Walking a Nanobody Across the Surface of a HicB-like Antitoxin

The target is a HicB-like antitoxin of toxin-antitoxin system domain-containing protein, from the Microgenomates group of bacteria; the sequence below may be only one domain of it. Antitoxins of this family typically neutralize a partner toxin called HicA. The binder is a nanobody, a single antibody domain that reaches its target mainly through three loops, CDR1, CDR2 and CDR3. Everything reported here, structures and outcomes alike, was computed by a model; nothing was measured at the bench.

Target sequence: MSKTPPRLTDKFQIQKKRVILDTMKTNILKYNVIIKKEDKYFVAYVPTLGISDFGKSLEEAKKNVKAAITVHVEGLIKTKSEVPPPDNEDFYISQAEITINKNPKFAY

Starting nanobody: QVQLVESGGGLVQPGGRLRLSCAASGFSLSGLIVQWYRQSPGTERELVAAIAGATGRTDYGDSVKGRFTISRDNAKTTVYLEMNSLKPEDTATYYCSAFVKLDRYWGRGTQVTVSS

The two are predicted to dock like this:
Amino acid sequence: MSKTPPRLTDKFQIQKKRVILDTMKTNILKYNVIIKKEDKYFVAYVPTLGISDFGKSLEEAKKNVKAAITVHVEGLIKTKSEVPPPDNEDFYISQAEITINKNPKFAY
Amino acid sequence: QVQLVESGGGLVQPGGRLRLSCAASGFSLSGLIVQWYRQSPGTERELVAAIAGATGRTDYGDSVKGRFTISRDNAKTTVYLEMNSLKPEDTATYYCSAFVKLDRYWGRGTQVTVSS
Repeated sequence: MSKTPPRLTDKFQIQKKRVILDTMKTNILKYNVIIKKEDKYFVAYVPTLGISDFGKSLEEAKKNVKAAITVHVEGLIKTKSEVPPPDNEDFYISQAEITINKNPKFAY
Repeated sequence: QVQLVESGGGLVQPGGRLRLSCAASGFSLSGLIVQWYRQSPGTERELVAAIAGATGRTDYGDSVKGRFTISRDNAKTTVYLEMNSLKPEDTATYYCSAFVKLDRYWGRGTQVTVSS
């Protein structure tokens, strides 16, 4: 077995990979995801794309919705459809807790 | 104007089969999570099956695994529940449910009765 260090072919493979990446249009797209626990699932909703997925844990829902986003966007590209622009602006969600001394009637 | 409509329920003998349908009016089920639940009198609603929108990933309640199949048609406008090897304990009102954004919506239900 050869013990020689990496050679020109290894550098050529690295350069070939770099050239392939340079000619491929690599896009990083970010879409906001909102996750809500519902029954035994975490439901993940992507407002900009109007799609959802679910998982039995927060991490599973995150993973599954990322796959759903990928499938959806790749499908749009394949059919030469317009892709909704990614969510590049800052977006924040929080909860505000209040205490009231009256019994509200909730709208369901 | 958002409405889910179940159909396909009925009376069937043990070992029989039925196919339930869920369709939406006023919106599309495409890309949405859709679930089937069931409820017998005196019991809590029980998750039967769930299907993800884009990936088509499914999940099932333990009591129906291997017997029931949730699916979506090619146009992604109708969701089905194929029920095989039906048992008397499958007797229930079956409800279609969908999440539109983060809000859950329910249909009115369709009755399935499995009896000799």

Numbering runs sequentially along each chain shown, not by an antibody scheme. The site on the target mixed oily and charged surface. Strand residues Ile34, Lys36, Glu38, Tyr41, Val43 and Tyr45 formed one part, strand residues Ser52, Asp53 and Phe54 another, with Asn64 and Ala68 on a helix and Asp39 and Lys56 in loops. In the starting model, the binder's CDR3 covered the first strand region, using Phe99, Lys101 and Leu102, while Arg104 formed a salt bridge with target Glu38. CDR1 and CDR2 covered the rest: Ile33 sat against Ser52, Asp53 and Phe54, Arg57 paired with Asp53, and Asp59 paired with Lys56.

Step 1. The first mutation was S30N, in CDR1. Ser30 had no steady contact with the target. In this model, S30N appeared to leave the binder no better or worse at binding the target, so the parent sequence stayed as it was. Asn30 made no steady contact either, which fits a polar-for-polar swap away from the interface.

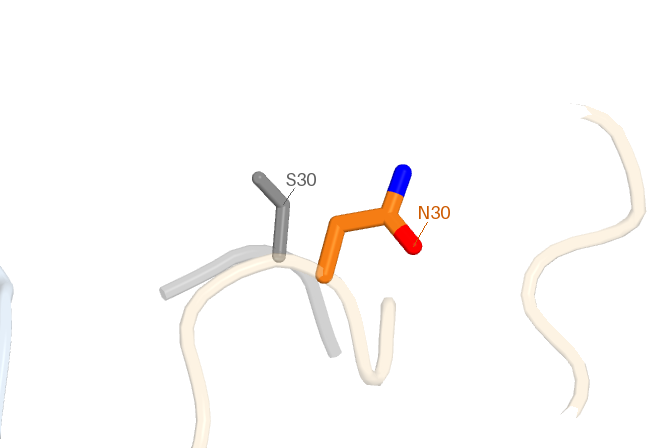
Close-up of S30N, with the old side chain in gray, the new one in orange and the target in blue; no target residue is close enough to be drawn. Dashes in these pictures mark polar contacts in a single prediction; a bond that most other predictions lack is treated as absent in the text.

Step 2. Next came G31R, also in CDR1. Gly31 has no side chain and only grazed target residues Ile51 and Ser52. G31R: no change in predicted binding, and the parent sequence was kept. The long, positively charged Arg31 made only light contact with Ile51 and His72, so it probably added little.

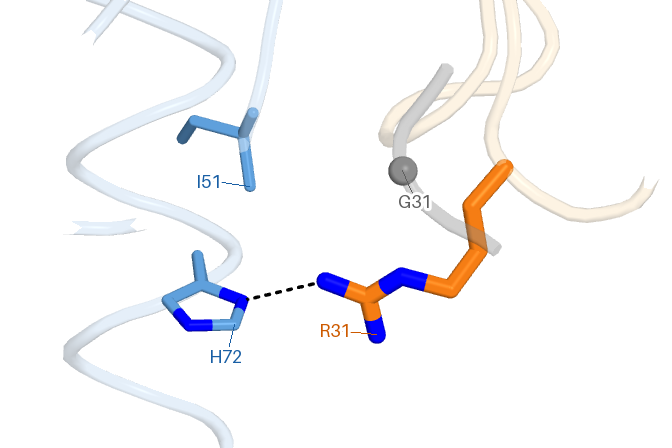
Close-up of G31R, with target residues Ile51 and His72.

Step 3. A52S/T55S changed two CDR2 residues. Ala52 rested on target Phe54, and Thr55 on Ala68. Predicted binding to the target after A52S/T55S: reduced, tentatively, so neither mutation was carried forward. Ser52 still touched Phe54, while Ser55 exchanged its contact with Ala68 for a hydrogen bond to Asp53, and the neighboring Ala54 gained contact with Ile51. Serine lacks threonine's methyl group, so the lost nonpolar contact with Ala68 may have mattered, but the pair was not separated.

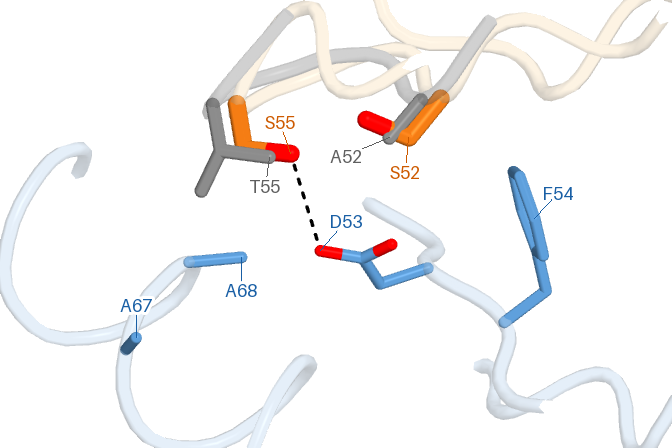
Close-up of A52S and T55S, with target residues Asp53, Phe54, Ala67 and Ala68.

Step 4. K101R was made in CDR3, where Lys101 lay against target Tyr45. The K101R variant was predicted to keep the affinity of the parent sequence, which was not replaced. Arg101 held the same contact with Tyr45. Both side chains are long and positively charged, which likely explains why they were interchangeable.

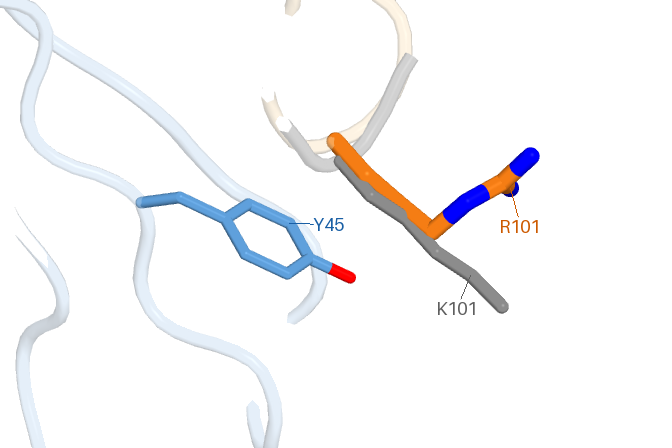
Close-up of K101R, with target residue Tyr45.

Step 5. R57M altered a central CDR2 residue. Arg57 formed a salt bridge with target Asp53 and packed against Asn64. Where R57M was made, this binder's predicted affinity slipped, and the parent sequence kept its arginine. Met57 still reached Asn64 and added contact with Phe54, but an uncharged side chain cannot form a salt bridge with Asp53, and that loss is the likely reason.

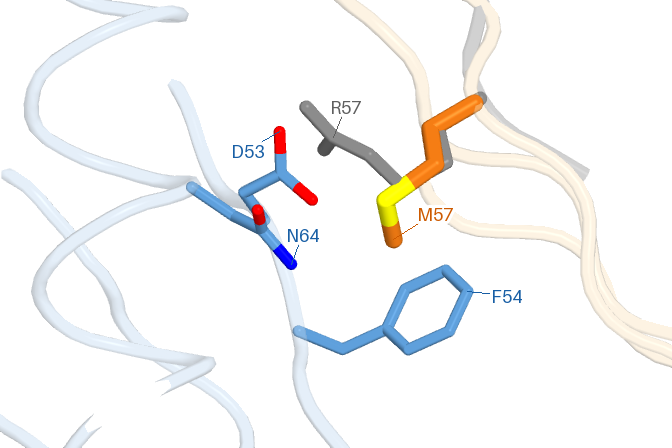
Close-up of R57M, with target residues Asp53, Phe54 and Asn64.

Step 6. G31S returned to the CDR1 glycine that skimmed Ile51 and Ser52. In this model, G31S appeared to leave the binder no better or worse at binding the target, and the parent sequence stood. Ser31 touched Gly50, Ile51 and Ser52 only lightly. Elsewhere, Ala52 and Arg57 gained packing against Asp53 while Ala54 lost Ala68, shifts that may have roughly offset one another.

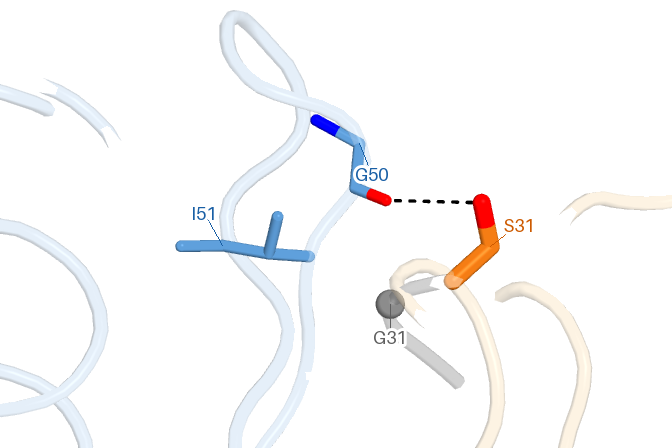
Close-up of G31S, with target residues Gly50 and Ile51.

Step 7. G31N/T55M/R57K/L102F made four mutations at once. Gly31 grazed the target, Thr55 touched Ala68, Arg57 held Asp53 and Asn64, and Leu102 in CDR3 nestled among Ile34, Lys36 and Tyr45. G31N/T55M/R57K/L102F: a far worse binder, by prediction, and none of the four was kept. The model found no trustworthy placement for this variant, so its new contacts cannot be read. Bulkier side chains at 55 and 102 may have fitted poorly, but nothing here isolates any one mutation.

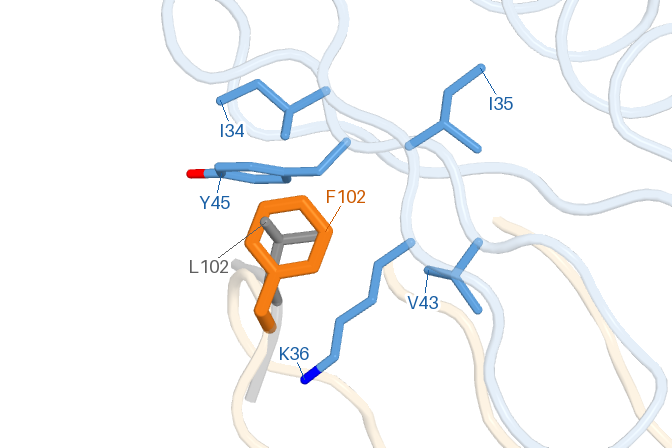
Close-up of L102F, with target residues Ile34, Ile35, Lys36, Val43 and Tyr45.

Step 8. A50P/R57F/F99N/L102R also changed four positions. Ala50 sat on target Phe54, Arg57 held Asp53 and Asn64, Phe99 covered Glu38 and Val43, and Leu102 contacted Ile34, Lys36 and Tyr45. Predicted binding to the target after A50P/R57F/F99N/L102R: reduced by a wide margin, and the parent sequence was retained. Again no dependable pose emerged. The set removed the charge facing Asp53 and put polar or charged groups where CDR3 had been oily, a plausible but undivided cause.

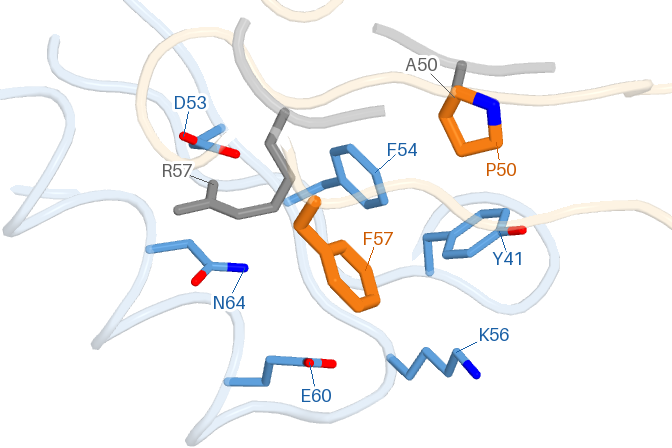
Close-up of A50P and R57F, with target residues Tyr41, Asp53, Phe54, Lys56, Glu60 and Asn64.

Step 9. S30N/L32P/A54V/F99L combined two CDR1 mutations with one in CDR2 and one in CDR3. Ser30 and Leu32 had no steady target contact, Ala54 touched Ala68, and Phe99 lay on Glu38 and Val43. The S30N/L32P/A54V/F99L variant was predicted to gain affinity for the target, and all four mutations entered the new parent sequence. Val54 now reached Ile51, Ala68, Val71 and His72, Leu99 kept both of its predecessor's contacts, and Ala52 and Arg57 added packing on Asp53. Valine's larger nonpolar side chain may have helped, though the gain cannot be assigned to any single mutation.

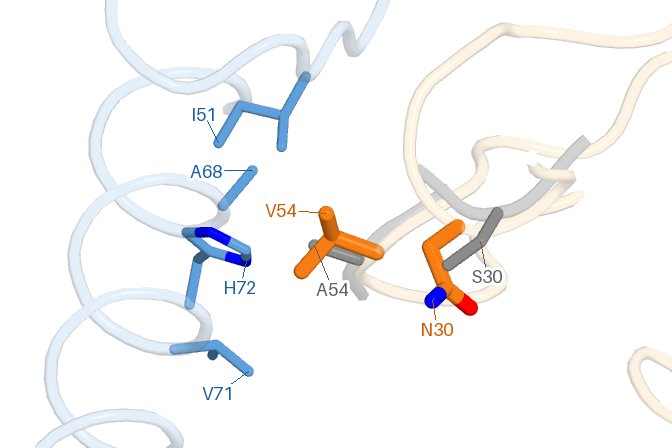
Close-up of S30N and A54V, with target residues Ile51, Ala68, Val71 and His72.

Step 10. R57Q/L99R was tested on that new parent sequence. Arg57 held Asp53 by a salt bridge, hydrogen-bonded to Asn64 and packed on Phe54 as well; Leu99 covered Glu38 and Val43. Where R57Q/L99R was made, this binder's predicted affinity slipped, and both mutations were dropped. Gln57 hydrogen-bonded to Asp53 and to the backbone of Phe54, while Arg99 gained a salt bridge with Glu38 but lay close to the like-charged Lys36. Neutral glutamine cannot replace the salt bridge at 57, which may be part of the cost; the two changes were not separated.

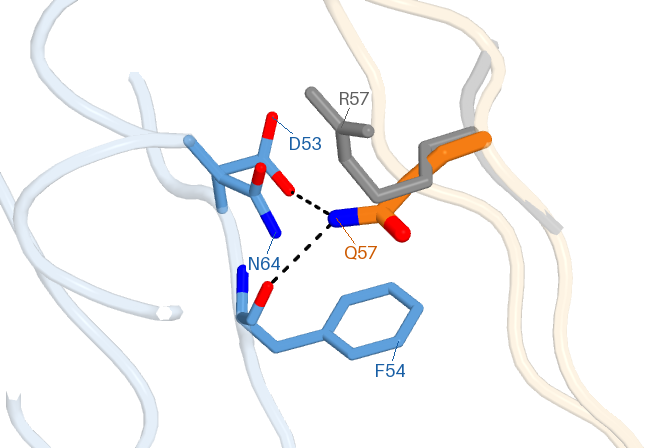
Close-up of R57Q, with target residues Asp53, Phe54 and Asn64.

Step 11. I33Y/I51F/R57L/D59W spanned CDR1 and CDR2. Ile33 packed on Val43, Ser52, Asp53 and Phe54; the binder's Ile51 only brushed Phe54; Arg57 held Asp53 and Asn64; Asp59 contacted Tyr41 and Phe54 and paired with Lys56. In this model, I33Y/I51F/R57L/D59W appeared to leave the binder far worse at binding the target, and the parent sequence was unchanged. No reliable pose was available to show new contacts. Losing charged partners for both Asp53 and Lys56 is one likely contributor among four mutations.

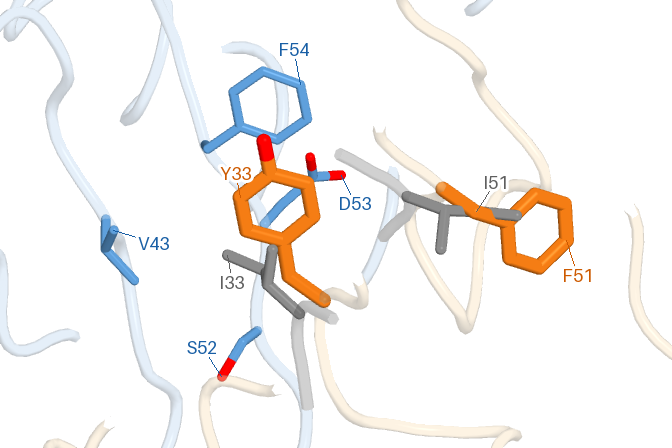
Close-up of I33Y and I51F, with target residues Val43, Ser52, Asp53 and Phe54.

Step 12. K101R was tried again, now on the updated parent sequence, where Lys101 still lay against Tyr45. K101R: no change in predicted binding, so lysine remained. Arg101 again rested on Tyr45, consistent with the two residues' shared length and positive charge.

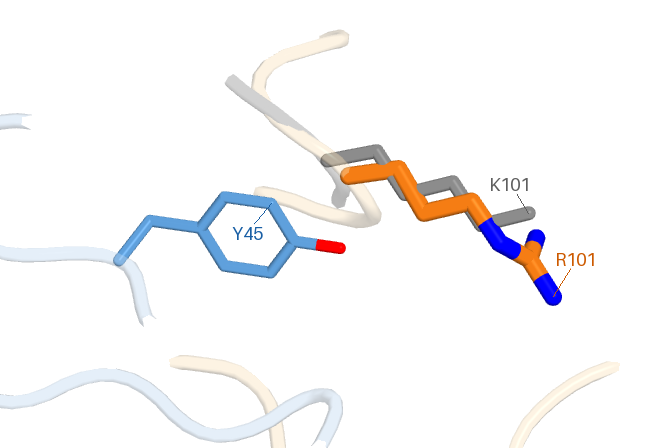
Close-up of K101R in the updated parent sequence, with target residue Tyr45.

Step 13. L102T replaced a CDR3 leucine that packed on Ile34, Lys36 and Tyr45 and whose backbone hydrogen-bonded to Lys36. Predicted binding to the target after L102T: unchanged, tentatively, and leucine was kept. Thr102 retained the backbone hydrogen bond and the contact with Tyr45 but lost the packing on Ile34 and Lys36. The surviving backbone bond may have cushioned the loss of oily surface.

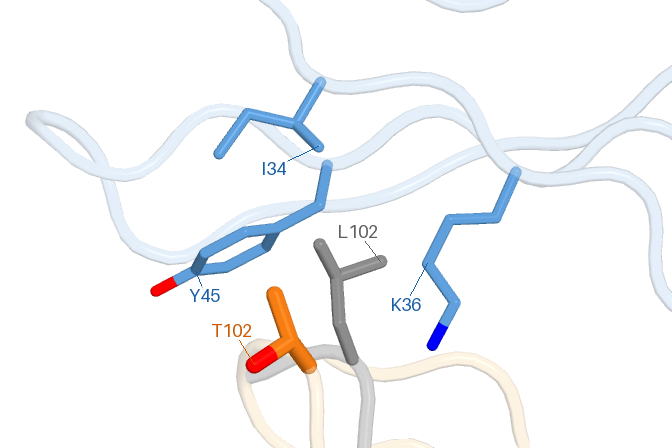
Close-up of L102T, with target residues Ile34, Lys36 and Tyr45.

Step 14. A52W/G53S/R57K/L99K placed three mutations in CDR2 and one in CDR3. Ala52 touched Asp53 and Phe54, Gly53 grazed Ser52, Arg57 held Asp53 and Asn64, and Leu99 covered Glu38 and Val43. The A52W/G53S/R57K/L99K variant was predicted to lose much of its affinity for the target, and the parent sequence stayed in place. The model gave no dependable pose. Tryptophan is far larger than alanine and may not have fitted at 52, but the four mutations remain entangled.

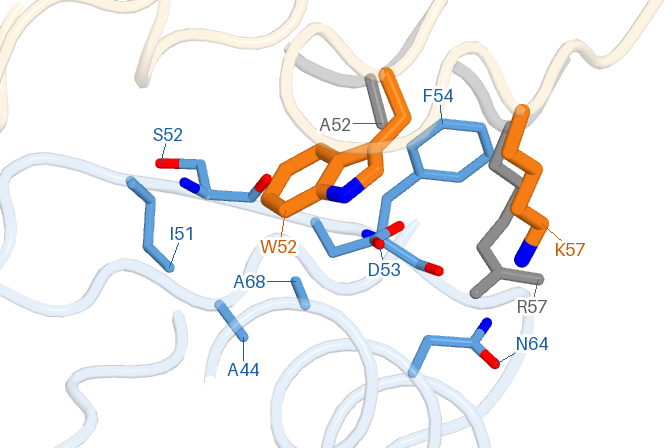
Close-up of A52W and R57K, with the variant laid onto the earlier design's pose, near target residues Ala44, Ile51, Ser52, Asp53, Phe54, Asn64 and Ala68.

Step 15. A52G/L99R paired a CDR2 mutation with one in CDR3. Ala52 packed on Asp53 and Phe54, and Leu99 on Glu38 and Val43. Where A52G/L99R was made, this binder's predicted affinity slipped, and neither mutation was carried on. Gly52 only skimmed Phe54; Arg99 formed a salt bridge with Glu38 but lost Val43, and Leu102 lost its packing on Lys36. The new salt bridge apparently did not repay the lost packing, though the two mutations' shares are unknown.

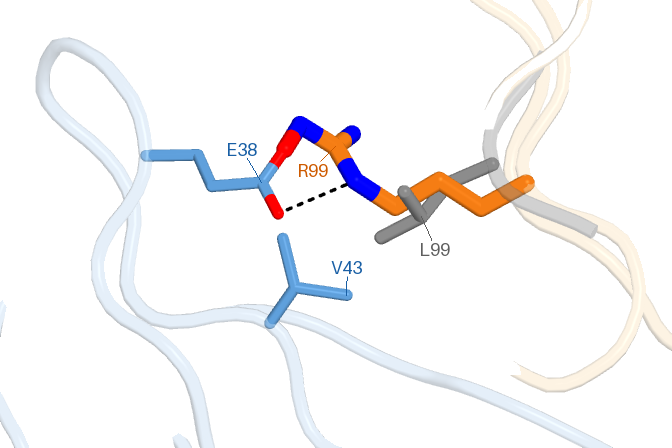
Close-up of L99R, with target residues Glu38 and Val43.

Step 16. G31R/G53L replaced two glycines, in CDR1 and CDR2. Gly31 shared a backbone-to-backbone hydrogen bond with target Ser52, and Gly53 lightly touched Ser52. In this model, G31R/G53L appeared to leave the binder better at binding the target, and both mutations joined the parent sequence. Arg31 had backbone hydrogen bonds with both Gly50 and Ser52, whereas Leu53 had no steady contact and Val54 lost Val71 and His72. The additional backbone bond may have helped, but the contacts do not fully explain the gain, and G53L was never tested alone.

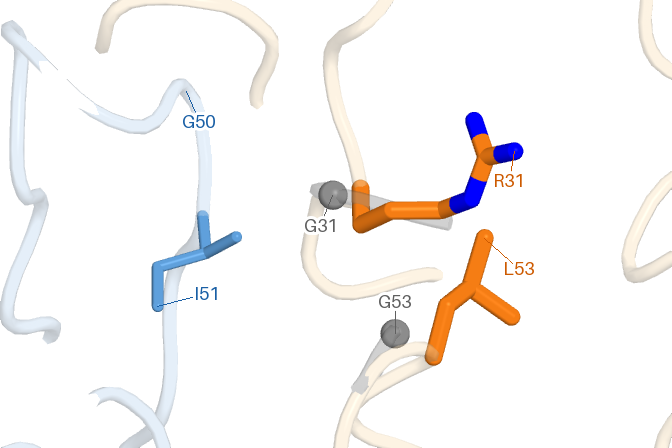
Close-up of G31R and G53L, with target residues Gly50 and Ile51.

Step 17. D59V changed a CDR2 aspartate that formed salt bridges with Lys40 and Lys56, hydrogen-bonded to Tyr41 and packed on Tyr41 and Phe54. D59V: a worse binder, by prediction, so the parent sequence kept Asp59. Val59 still packed on Tyr41 and Phe54, but Leu47 lost Lys40 and Ala50 lost both Tyr41 and Phe54. Valine has no charge to offer the two lysines, the most likely reason for the drop.

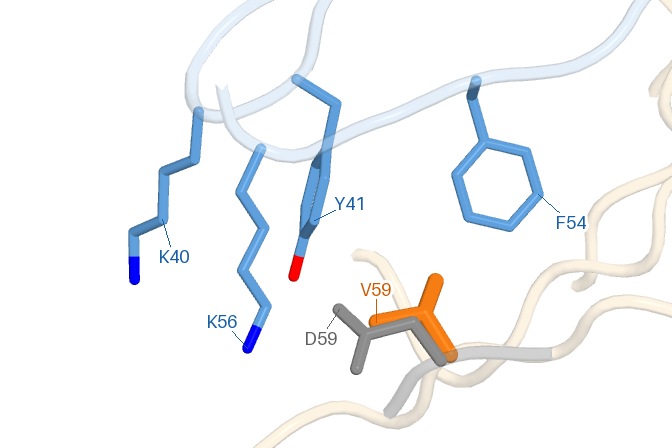
Close-up of D59V, with target residues Lys40, Tyr41, Phe54 and Lys56.

Step 18. L29T changed a CDR1 leucine that barely met target residues Leu49 and Gly50. Predicted binding to the target after L29T: improved, tentatively, and threonine entered the parent sequence. Thr29 made the same slight contacts as Leu29, so the contacts do not explain the gain.

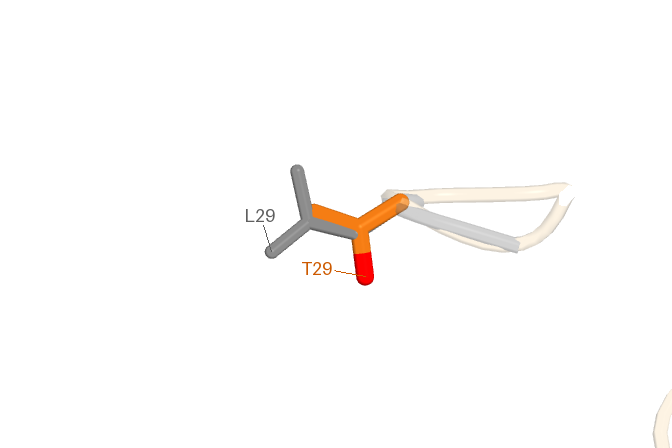
Close-up of L29T; no target residue is close enough to be drawn.

The best design overall was therefore the one carrying L29T, S30N, G31R, L32P, G53L, A54V and F99L. It was predicted to bind far better than the starting nanobody, with a confidently modeled interface.

Final nanobody: QVQLVESGGGLVQPGGRLRLSCAASGFSTNRPIVQWYRQSPGTERELVAAIALVTGRTDYGDSVKGRFTISRDNAKTTVYLEMNSLKPEDTATYYCSALVKLDRYWGRGTQVTVSS

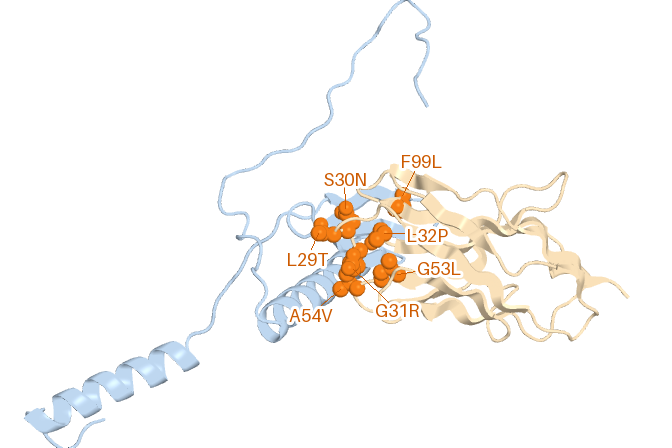
The whole final complex, with the target in pale blue, the binder in pale orange and the side chains that differ from the start shown as orange spheres.

What this target wants, as far as the predictions go, is charge in a few exact places and compact, oily packing between them. The clearest lessons are at binder positions 57 and 59. Arg57 faces Asp53, and losing its charge in R57M alone lowered predicted binding; its other replacements, lysine included, appeared only in weaker combinations. Asp59 faces Lys40 and Lys56, and D59V alone was also unfavorable. At 101, lysine and arginine served equally well beside Tyr45.

Between these charges, the predictions favor small or medium nonpolar side chains. Leu99 suits Glu38 and Val43, and arginine there did poorly in two pairings despite reaching Glu38. Ala52 suits Phe54; serine, glycine and tryptophan all appeared in weaker designs, though never alone. Val54, near Ile51 and Ala68, came with an improved set. Position 102 tolerated threonine as well as leucine, whereas phenylalanine and arginine there appeared only in sets that fared far worse.

CDR1 is more forgiving at its edge: Ser30 and Gly31 accepted single substitutions without predicted loss, and L29T helped for reasons the contacts do not show. The predictions favor keeping Arg57 and Asp59, avoiding charge at 99 and great bulk at 52, and testing mutations singly when the aim is to learn which one matters.